The target is a bacterial adhesin: MKKHLTGMIVTGLLSAPALAQEFTCQLENNKYVSVVVEKGKTPAYRYGTLAKPEITLPVKGNAKNGVYVGQTMFSGGGSAYIRFENGPFNYVVYSGMGRGWEFTGLAVYKGDKVINKKVCKTDLGIYDVLNYGLPEDESGEIYAMDPNSQ

The starting nanobody, numbered sequentially along its chain: QVQLVESGGGMVQPGGSLRLSCAASGFTISSNEMSWVRRAPGKGPEWVSTIGGSDKDTSYADSVKGRFTISRDNAKNTLYLQMNSLKPEDTALYYCTANVRLSTSGSRKDRFYWGQGTQVTVSS

Backbone model:
């Protein structure tokens, strides 16, 4: 009897809300991109209006649907990203800053080529994604955003 | 494990002062570039100040030059930001950052770290 309440308390840690975080930005085309990260769970990517997502990742059943993180150091700062695989496409949400520059946005890749890039109109929130135990890319240079290297 | 913990934020009136601290563990700050970065509500991050190889190797954003002073106490492994003549536009979440270089060849790579931030609010 009382063990049910103890078990409910354990299962009552509903996705550990203190550990879950949403990173959301309004893009220059007035659409929103958001990433929800929670320790121990697959992150979720959403793109569209606030009322209705148009794209949701990862897509289940896709052979290439992994989620990865990466970072690059720069003088006075660094950049971080979360990358959602969707077959040959990669949806990369990233934030970066250094001395006298910053950039937060969405880049969509097909293979190694950027096919869509949108700048965020709102503030950075993505940098903490490295703290959620996601697999880290061995080299993040393809997806790094440094104005000096673009 | 590398950890950065900021403190000393709070609410002050314009013209006031605050001193921020960043306690570092898991690496020695004297051998690494350390920075302060701030994020105002609804805005992206802004670099504030950097200290490098020596305690006199300092640089500042134009918006804070002459008002803010970065320093560190290597014996306490702590980074500081002295903020004077504060303005409402200095209101932000302030982060300590480190570019940490590790000498171990097999398990850890050089990495960029951020703390959780400390809130500074300057309001009249």

All structures and binding effects described here are computed predictions, and none is an experimental measurement.

## Mutant 1: Asn99→Met + Asp110→Val

Both swaps sit in the binder's CDR3 loop. Asn99 and Asp110 rest against target Met73, and Asn99 also hydrogen-bonds to the backbone of target Phe74. When the pair is introduced, the predicted complex is weaker, so the starting design remains the parent sequence.

The mutant has no reliable bound pose. Methionine cannot reproduce asparagine's hydrogen bond, which may matter, but this comparison cannot separate the two swaps.

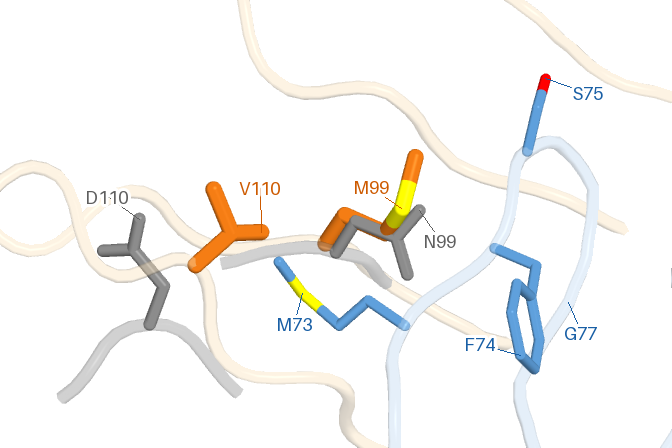
Asn99→Met + Asp110→Val laid onto the parent's pose, with old side chains in gray, new ones in orange, and target Met73, Phe74, Ser75 and Gly77 in blue. Each close-up shows one of several predicted models, with close polar atoms joined by dashes; the text follows the consensus of the predictions, so the two can differ.

## Mutant 2: Glu33→Gln

In the binder's CDR1, Glu33 hydrogen-bonds to the backbone of target Gly76. Under Glu33→Gln, modelled affinity goes down, and the swap is dropped.

Where this mutant sits is uncertain. Glutamine keeps glutamate's shape without its charge, which suggests that the target backbone prefers a carboxylate, the stronger hydrogen-bond acceptor.

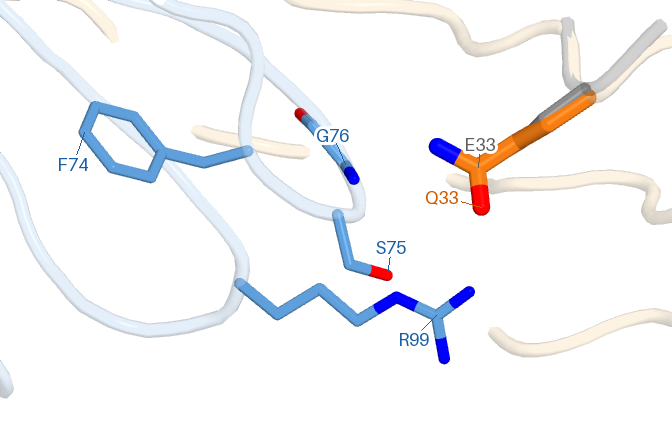
Glu33→Gln laid onto the parent's pose, near target Phe74, Ser75, Gly76 and Arg99.

## Mutant 3: Glu33→Leu

The same glutamate, partner of target Gly76, now gives way to a hydrophobic residue. In the event of Glu33→Leu, affinity is expected to decrease, and the parent sequence stands.

No dependable pose emerges. Leucine's side chain cannot accept a hydrogen bond, and any packing it offers apparently fails to compensate.

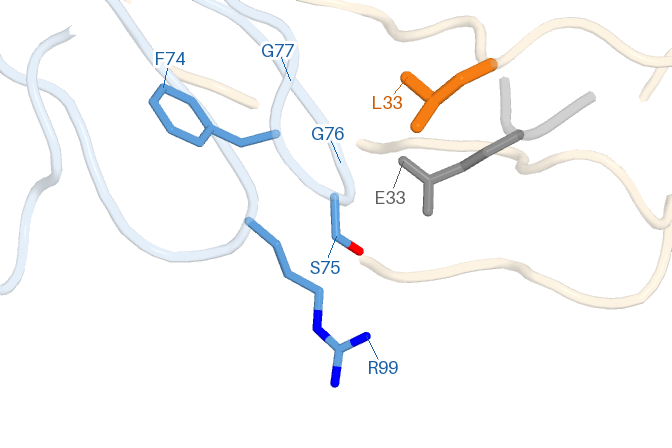
Glu33→Leu beside target Ser75, Gly76, Gly77 and Arg99.

## Mutant 4: Arg111→His + Phe112→Trp

In CDR3, Arg111 forms a salt bridge with target Glu136. Phe112 lies against target Gly77 and Gly78, and its backbone hydrogen-bonds to target Gln71. Following these swaps, the complex shows improved predicted binding, and both enter the parent sequence.

His111 hydrogen-bonds to Glu136 and touches target Leu130. Trp112 keeps the phenylalanine's contacts and reaches target Ser79, Met97 and Tyr127. The framework adjusts too: binder Pro45 trades target Glu102 for Tyr127, binder Trp47 trades target Gly76 for Gly98 and Gly100, and binder Arg39 sits less snugly against target Asp123.

Glycines leave the backbone exposed, making a good bed for a broad, flat ring. Tryptophan's wider reach is thus a plausible source of the gain, though neither swap is tested alone.

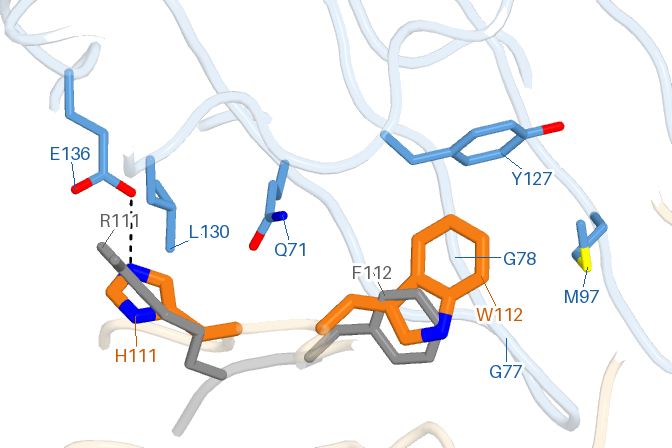
Arg111→His + Phe112→Trp among target Gln71, Gly77, Gly78, Met97, Tyr127, Leu130 and Glu136.

## Mutant 5: Ser35→Tyr + Ser59→Leu

Ser35 in CDR1 grazes target Gly76, while Ser59 in CDR2 hydrogen-bonds to target Arg99. These swaps are predicted to render the binder far less potent at binding than the parent sequence, so both serines stay.

The mutant cannot be placed with confidence. Tyrosine may crowd the target backbone and leucine gives up a hydrogen bond, but their shares of the loss are unknown.

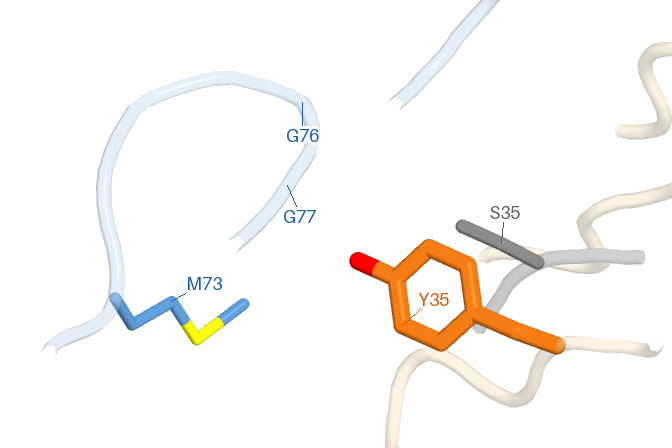
Ser35→Tyr near target Met73, Gly76 and Gly77.

## Mutant 6: Asn99→His

In the current parent sequence, binder Asn99 touches target Met73 and hydrogen-bonds to the backbone of target Phe74 and Gly77. When Asn99→His is introduced, the modelled complex is tighter, and histidine is carried forward.

His99 keeps the Met73 contact and the Gly77 bond but lets go of Phe74. The contacts alone do not explain the gain. Perhaps the flat imidazole fits against methionine better while still presenting a polar edge to the backbone.

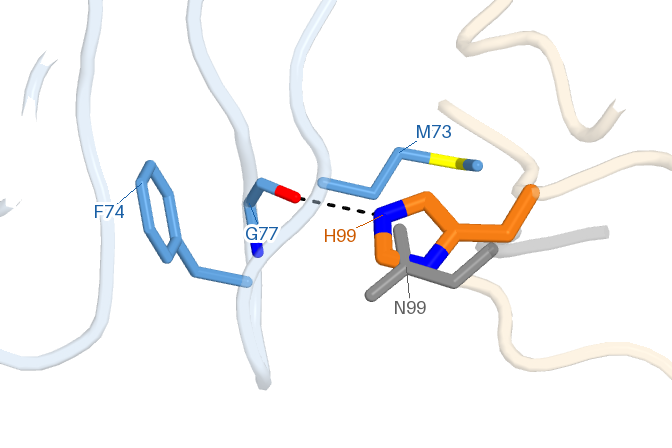
Asn99→His with target Met73, Phe74 and Gly77.

## Mutant 7: Glu33→Lys

Binder Glu33 now leans on target Ser75 as well as bonding to the Gly76 backbone. Under Glu33→Lys, which reverses the charge, computed affinity goes down sharply. Glutamate stays.

There is no trustworthy pose to inspect. Lysine's side chain donates hydrogen bonds where glutamate's accepts them, so this result, like those for glutamine and leucine, points to a need for a negatively charged acceptor.

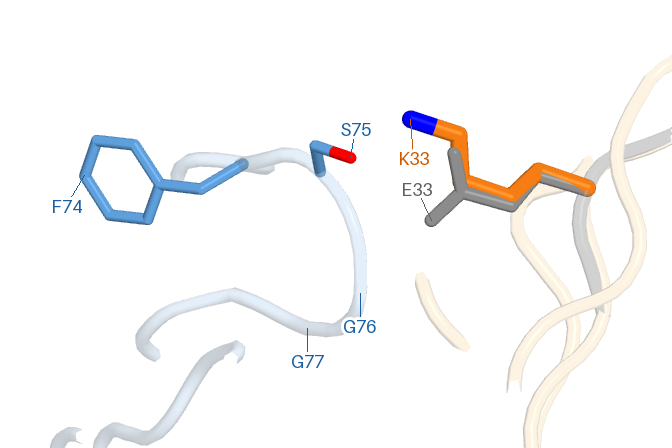
Glu33→Lys laid onto the parent's pose, along target Phe74 to Gly77.

## Mutant 8: His99→Ile

A branched hydrocarbon replaces the binder histidine that touches target Met73 and bonds to Gly77. With His99→Ile, affinity is expected to decrease greatly, and the parent sequence is unchanged.

Ile99 still meets Met73, but the backbone bond is gone and the binder shifts. Binder Glu33 and Ser59 lose their hydrogen bonds to target Gly76 and Arg99, and binder Lys109 stops packing against target Glu136. His99 may therefore help align the wider interface.

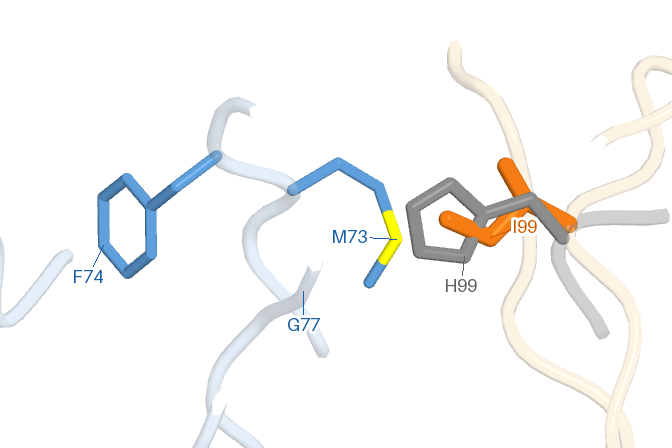
His99→Ile beside target Met73, Phe74 and Gly77.

## Mutant 9: Lys109→Tyr

Lys109 in CDR3 faces an acidic target loop, forming a salt bridge with Glu136 and a hydrogen bond to the backbone of Asp137. Following Lys109→Tyr, the complex shows severely impaired predicted binding, so lysine is retained.

Tyr109 finds no lasting contact with the target. A neutral, rigid ring probably cannot stand in for a flexible positive side chain among these carboxylates.

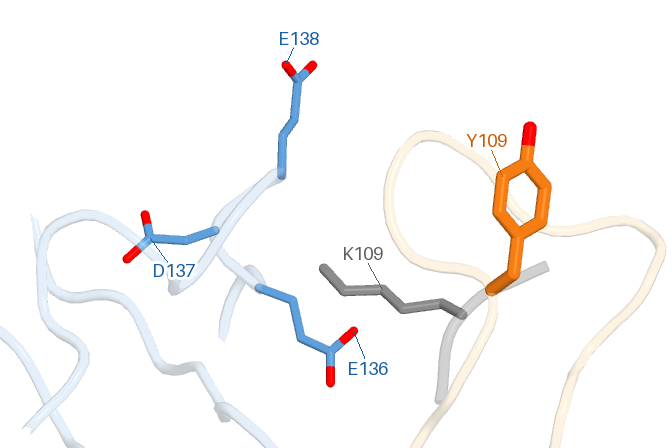
Lys109→Tyr with target Glu136, Asp137 and Glu138.

## Mutant 10: His99→Ser

This swap puts a small polar residue where binder His99 spans target Met73 and Gly77. His99→Ser is predicted to leave the binder much less potent at binding, and it is set aside.

Ser99 only brushes Met73 and makes no bond to Gly77. The contacts that binder Glu33, Ser59 and Lys109 lose with isoleucine disappear here too. Polarity alone seems insufficient, since the side chain must also reach its partners.

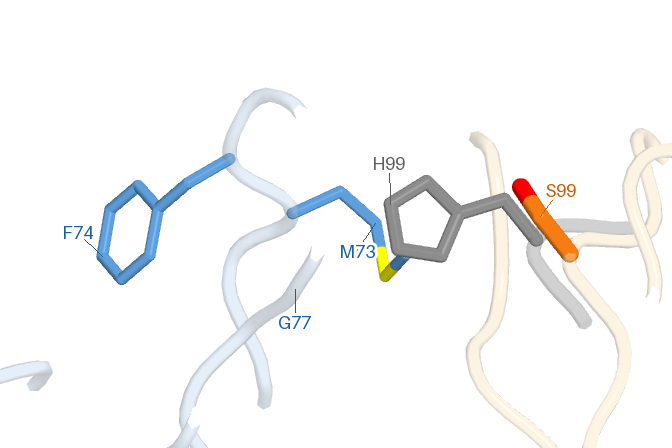
His99→Ser near target Met73, Phe74 and Gly77.

## Mutant 11: His99→Arg + Asp110→Asn

Binder His99 and Asp110 both contact target Met73, with the histidine also bonded to Gly77. When these swaps are introduced, the computed complex is far weaker, and neither is kept.

No convincing pose is found. Arginine may be too long for the space histidine occupies, which would fit this position's sensitivity, but Asn110 could also contribute.

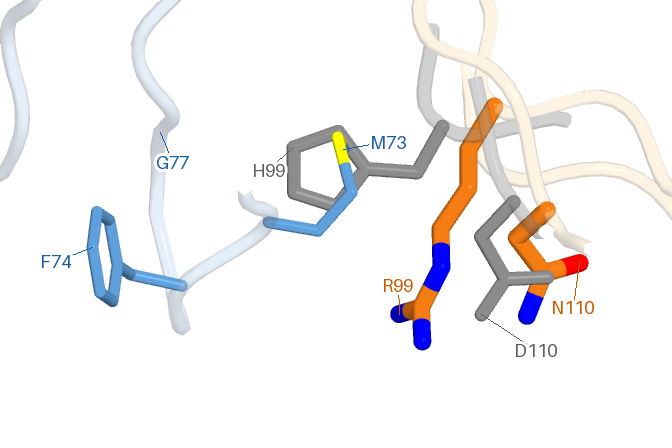
His99→Arg + Asp110→Asn beside target Met73, Phe74 and Gly77.

## Mutant 12: Asp110→Val

Binder Asp110 holds a charged side chain against target Met73. Under Asp110→Val, predicted affinity goes up, and valine joins the parent sequence.

Val110 touches the same methionine, probably as a better chemical match: burying a hydrocarbon avoids the cost of stripping water from a carboxylate. Binder Ser59 loses its hydrogen bond to target Arg99, so that bond appears dispensable. The result also casts suspicion on Met99 in mutant 1, which carries this same valine, although the surrounding sequence differs.

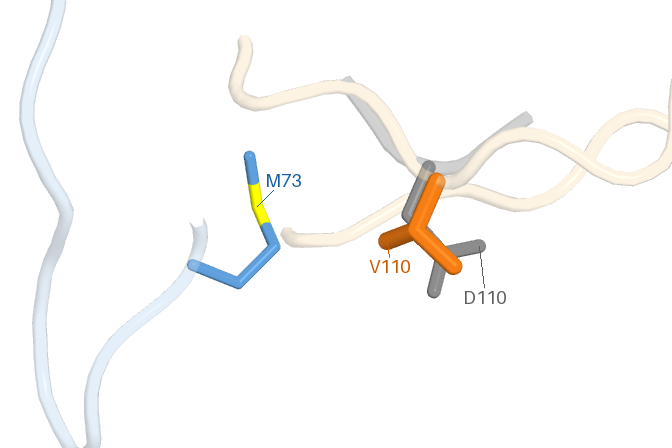
Asp110→Val next to target Met73.

## Mutant 13: His111→Arg + Trp112→Ser

Binder His111 touches target Leu130 and bonds to Glu136. Its neighbor Trp112 covers target Met73, Gly77, Gly78, Ser79, Met97 and Tyr127. In the event of both swaps, affinity is expected to fall steeply, so the parent sequence stands.

The binding pose becomes uncertain. Arginine at 111 is compatible with the starting interface, making removal of the large ring the likelier cause, though the pair cannot prove it.

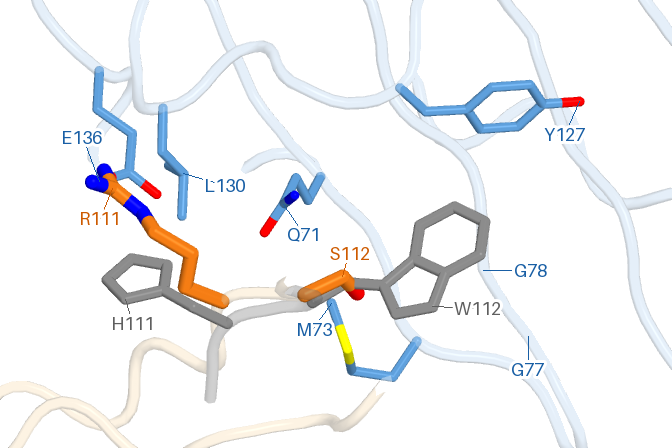
His111→Arg + Trp112→Ser laid onto the parent's pose, among target Met73, Gly77, Gly78, Tyr127, Leu130 and Glu136.

## Mutant 14: Trp112→His + Tyr113→Ile

Here the broadly packed Trp112 becomes a smaller ring, and the next CDR3 residue, Tyr113, which rests on target Leu130, becomes aliphatic. Following these swaps, modelled binding is heavily impaired, and both are discarded.

His112 keeps the contacts with target Gln71, Met73, Gly77 and Gly78 and adds a hydrogen bond to the Gly78 backbone, but no longer reaches Ser79, Met97 or Tyr127. Ile113 has no stable partner. Binder Ser59 regains its bond to target Arg99, while binder Trp47 loses target Gly98. The added hydrogen bonds apparently cannot repay the lost packing.

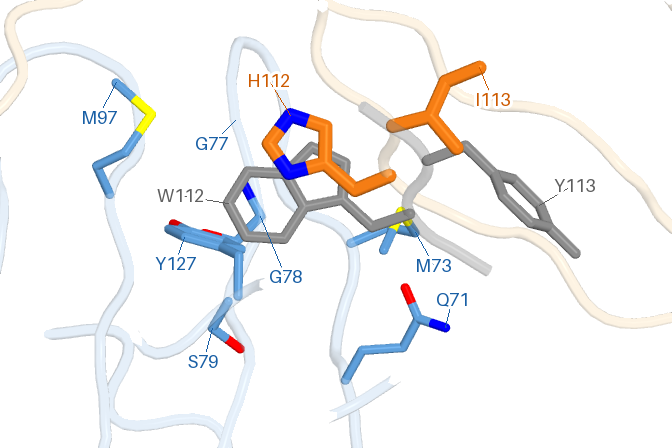
Trp112→His + Tyr113→Ile with target Gln71, Met73, Gly77, Gly78, Ser79, Met97 and Tyr127.

## Mutant 15: Ser35→Arg

Binder Ser35 makes only glancing contact with target Gly76. Ser35→Arg is predicted to render the binder far less potent at binding, and serine remains.

Despite its length, Arg35 merely skims target Gly76 and Gly77. Meanwhile, binder Arg39 loses its salt bridge to target Asp123, and binder Trp47 parts from target Gly98. Together with the tyrosine in mutant 5, this suggests that bulk here disturbs how the framework sits.

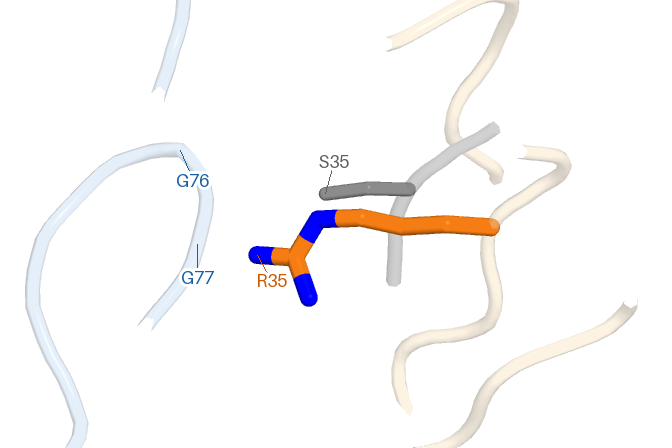
Ser35→Arg beside target Gly76 and Gly77.

## Mutant 16: Ser59→Tyr + Trp112→Leu

Binder Ser59 now only grazes target Arg99, whereas binder Trp112 stretches from the target's glycines to Met97 and Tyr127. When these swaps are introduced, the predicted complex is much weaker, and neither carries forward.

The mutant settles into no clear pose. Leucine is hydrophobic but lacks tryptophan's flat face, a likely handicap given the other mutants that shrink this position. An effect of Tyr59 cannot be excluded.

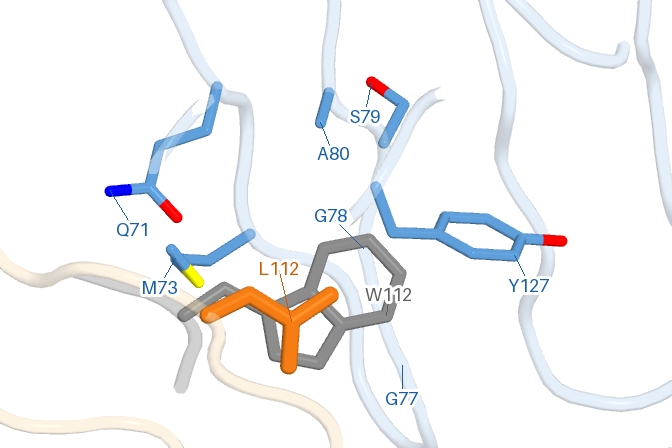
Trp112→Leu among target Gln71, Met73, Gly77 to Ala80, and Tyr127.

## Mutant 17: His99→Val

Binder His99, bonded to target Gly77, shares target Met73 with binder Val110. Under His99→Val, computed affinity drops a long way, so histidine stays.

No pose is reliable enough to read contacts from. Like isoleucine, valine has no side-chain group to bond with Gly77, which may explain why it suits position 110 but not 99.

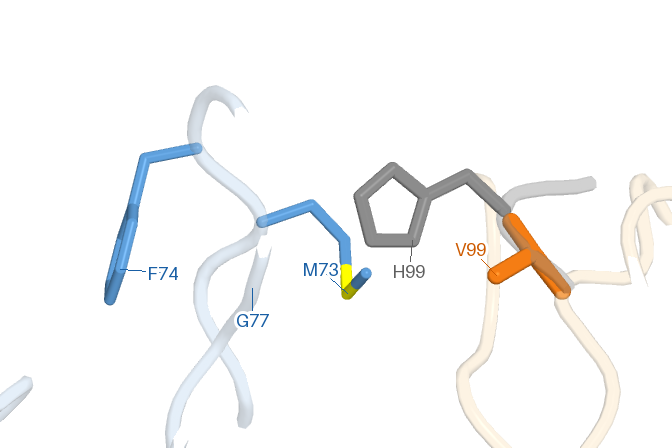
His99→Val with target Met73, Phe74 and Gly77.

## Mutant 18: Lys109→Leu + Tyr113→Asp

Binder Lys109 pairs with target Glu136 and hydrogen-bonds to the backbone of Asp137 and Glu138, while binder Tyr113 lies on target Leu130. With both swapped, affinity is expected to decrease sharply, and the parent sequence is retained.

The bound arrangement is unresolved. The pair removes a positive charge facing an acidic loop and puts a negative one beside a leucine, and either change could be costly.

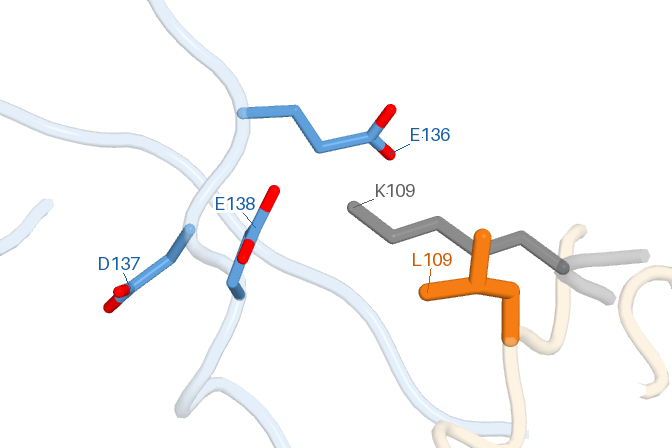
Lys109→Leu near target Glu136, Asp137 and Glu138.

## What this target wants

The best design overall is mutant 12, which carries Asn99→His + Asp110→Val + Arg111→His + Phe112→Trp. It has a confidently modelled interface and is predicted to bind far better than the starting nanobody.

Its sequence is: QVQLVESGGGMVQPGGSLRLSCAASGFTISSNEMSWVRRAPGKGPEWVSTIGGSDKDTSYADSVKGRFTISRDNAKNTLYLQMNSLKPEDTALYYCTAHVRLSTSGSRKVHWYWGQGTQVTVSS

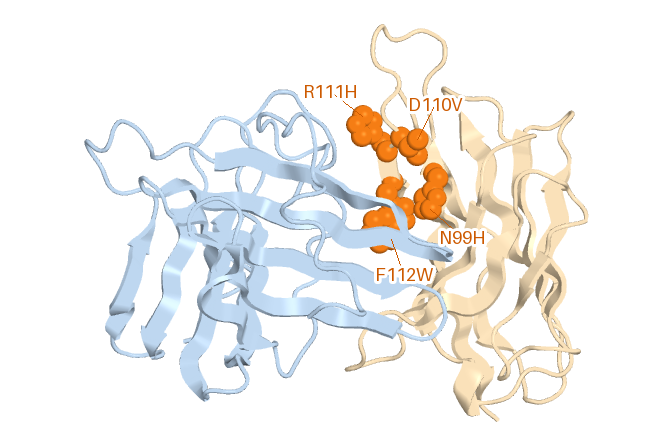
The final complex, with the target in pale blue, the binder in pale orange, and side chains that differ from the start as orange spheres.

The predictions favor a CDR3 that covers the target's glycine-rich stretch and nearby hydrophobic residues. That means a large, flat tryptophan at binder position 112, a hydrophobic valine at 110 against target Met73, and a histidine at 99 that both touches Met73 and bonds to the Gly77 backbone. Binder Lys109 supplies positive charge to the target's acidic loop. Binder His111 and Tyr113 meet target Leu130, although neither is tested alone.

Outside CDR3, the predictions favor glutamate at binder position 33 for the target Gly76 backbone, and a small residue at 35. The framework also takes part, though no swap probes it: Val37, Pro45 and Trp114 gather around target Met97, Trp47 lies against target Gly76, Gly98 and Arg99, and Arg39 pairs with target Asp123.

The changes to avoid, by these predictions, are removing the charge at binder position 33 or 109, adding bulk at 35, shrinking the ring at 112, and replacing His99 with a side chain that cannot both pack and reach the target backbone.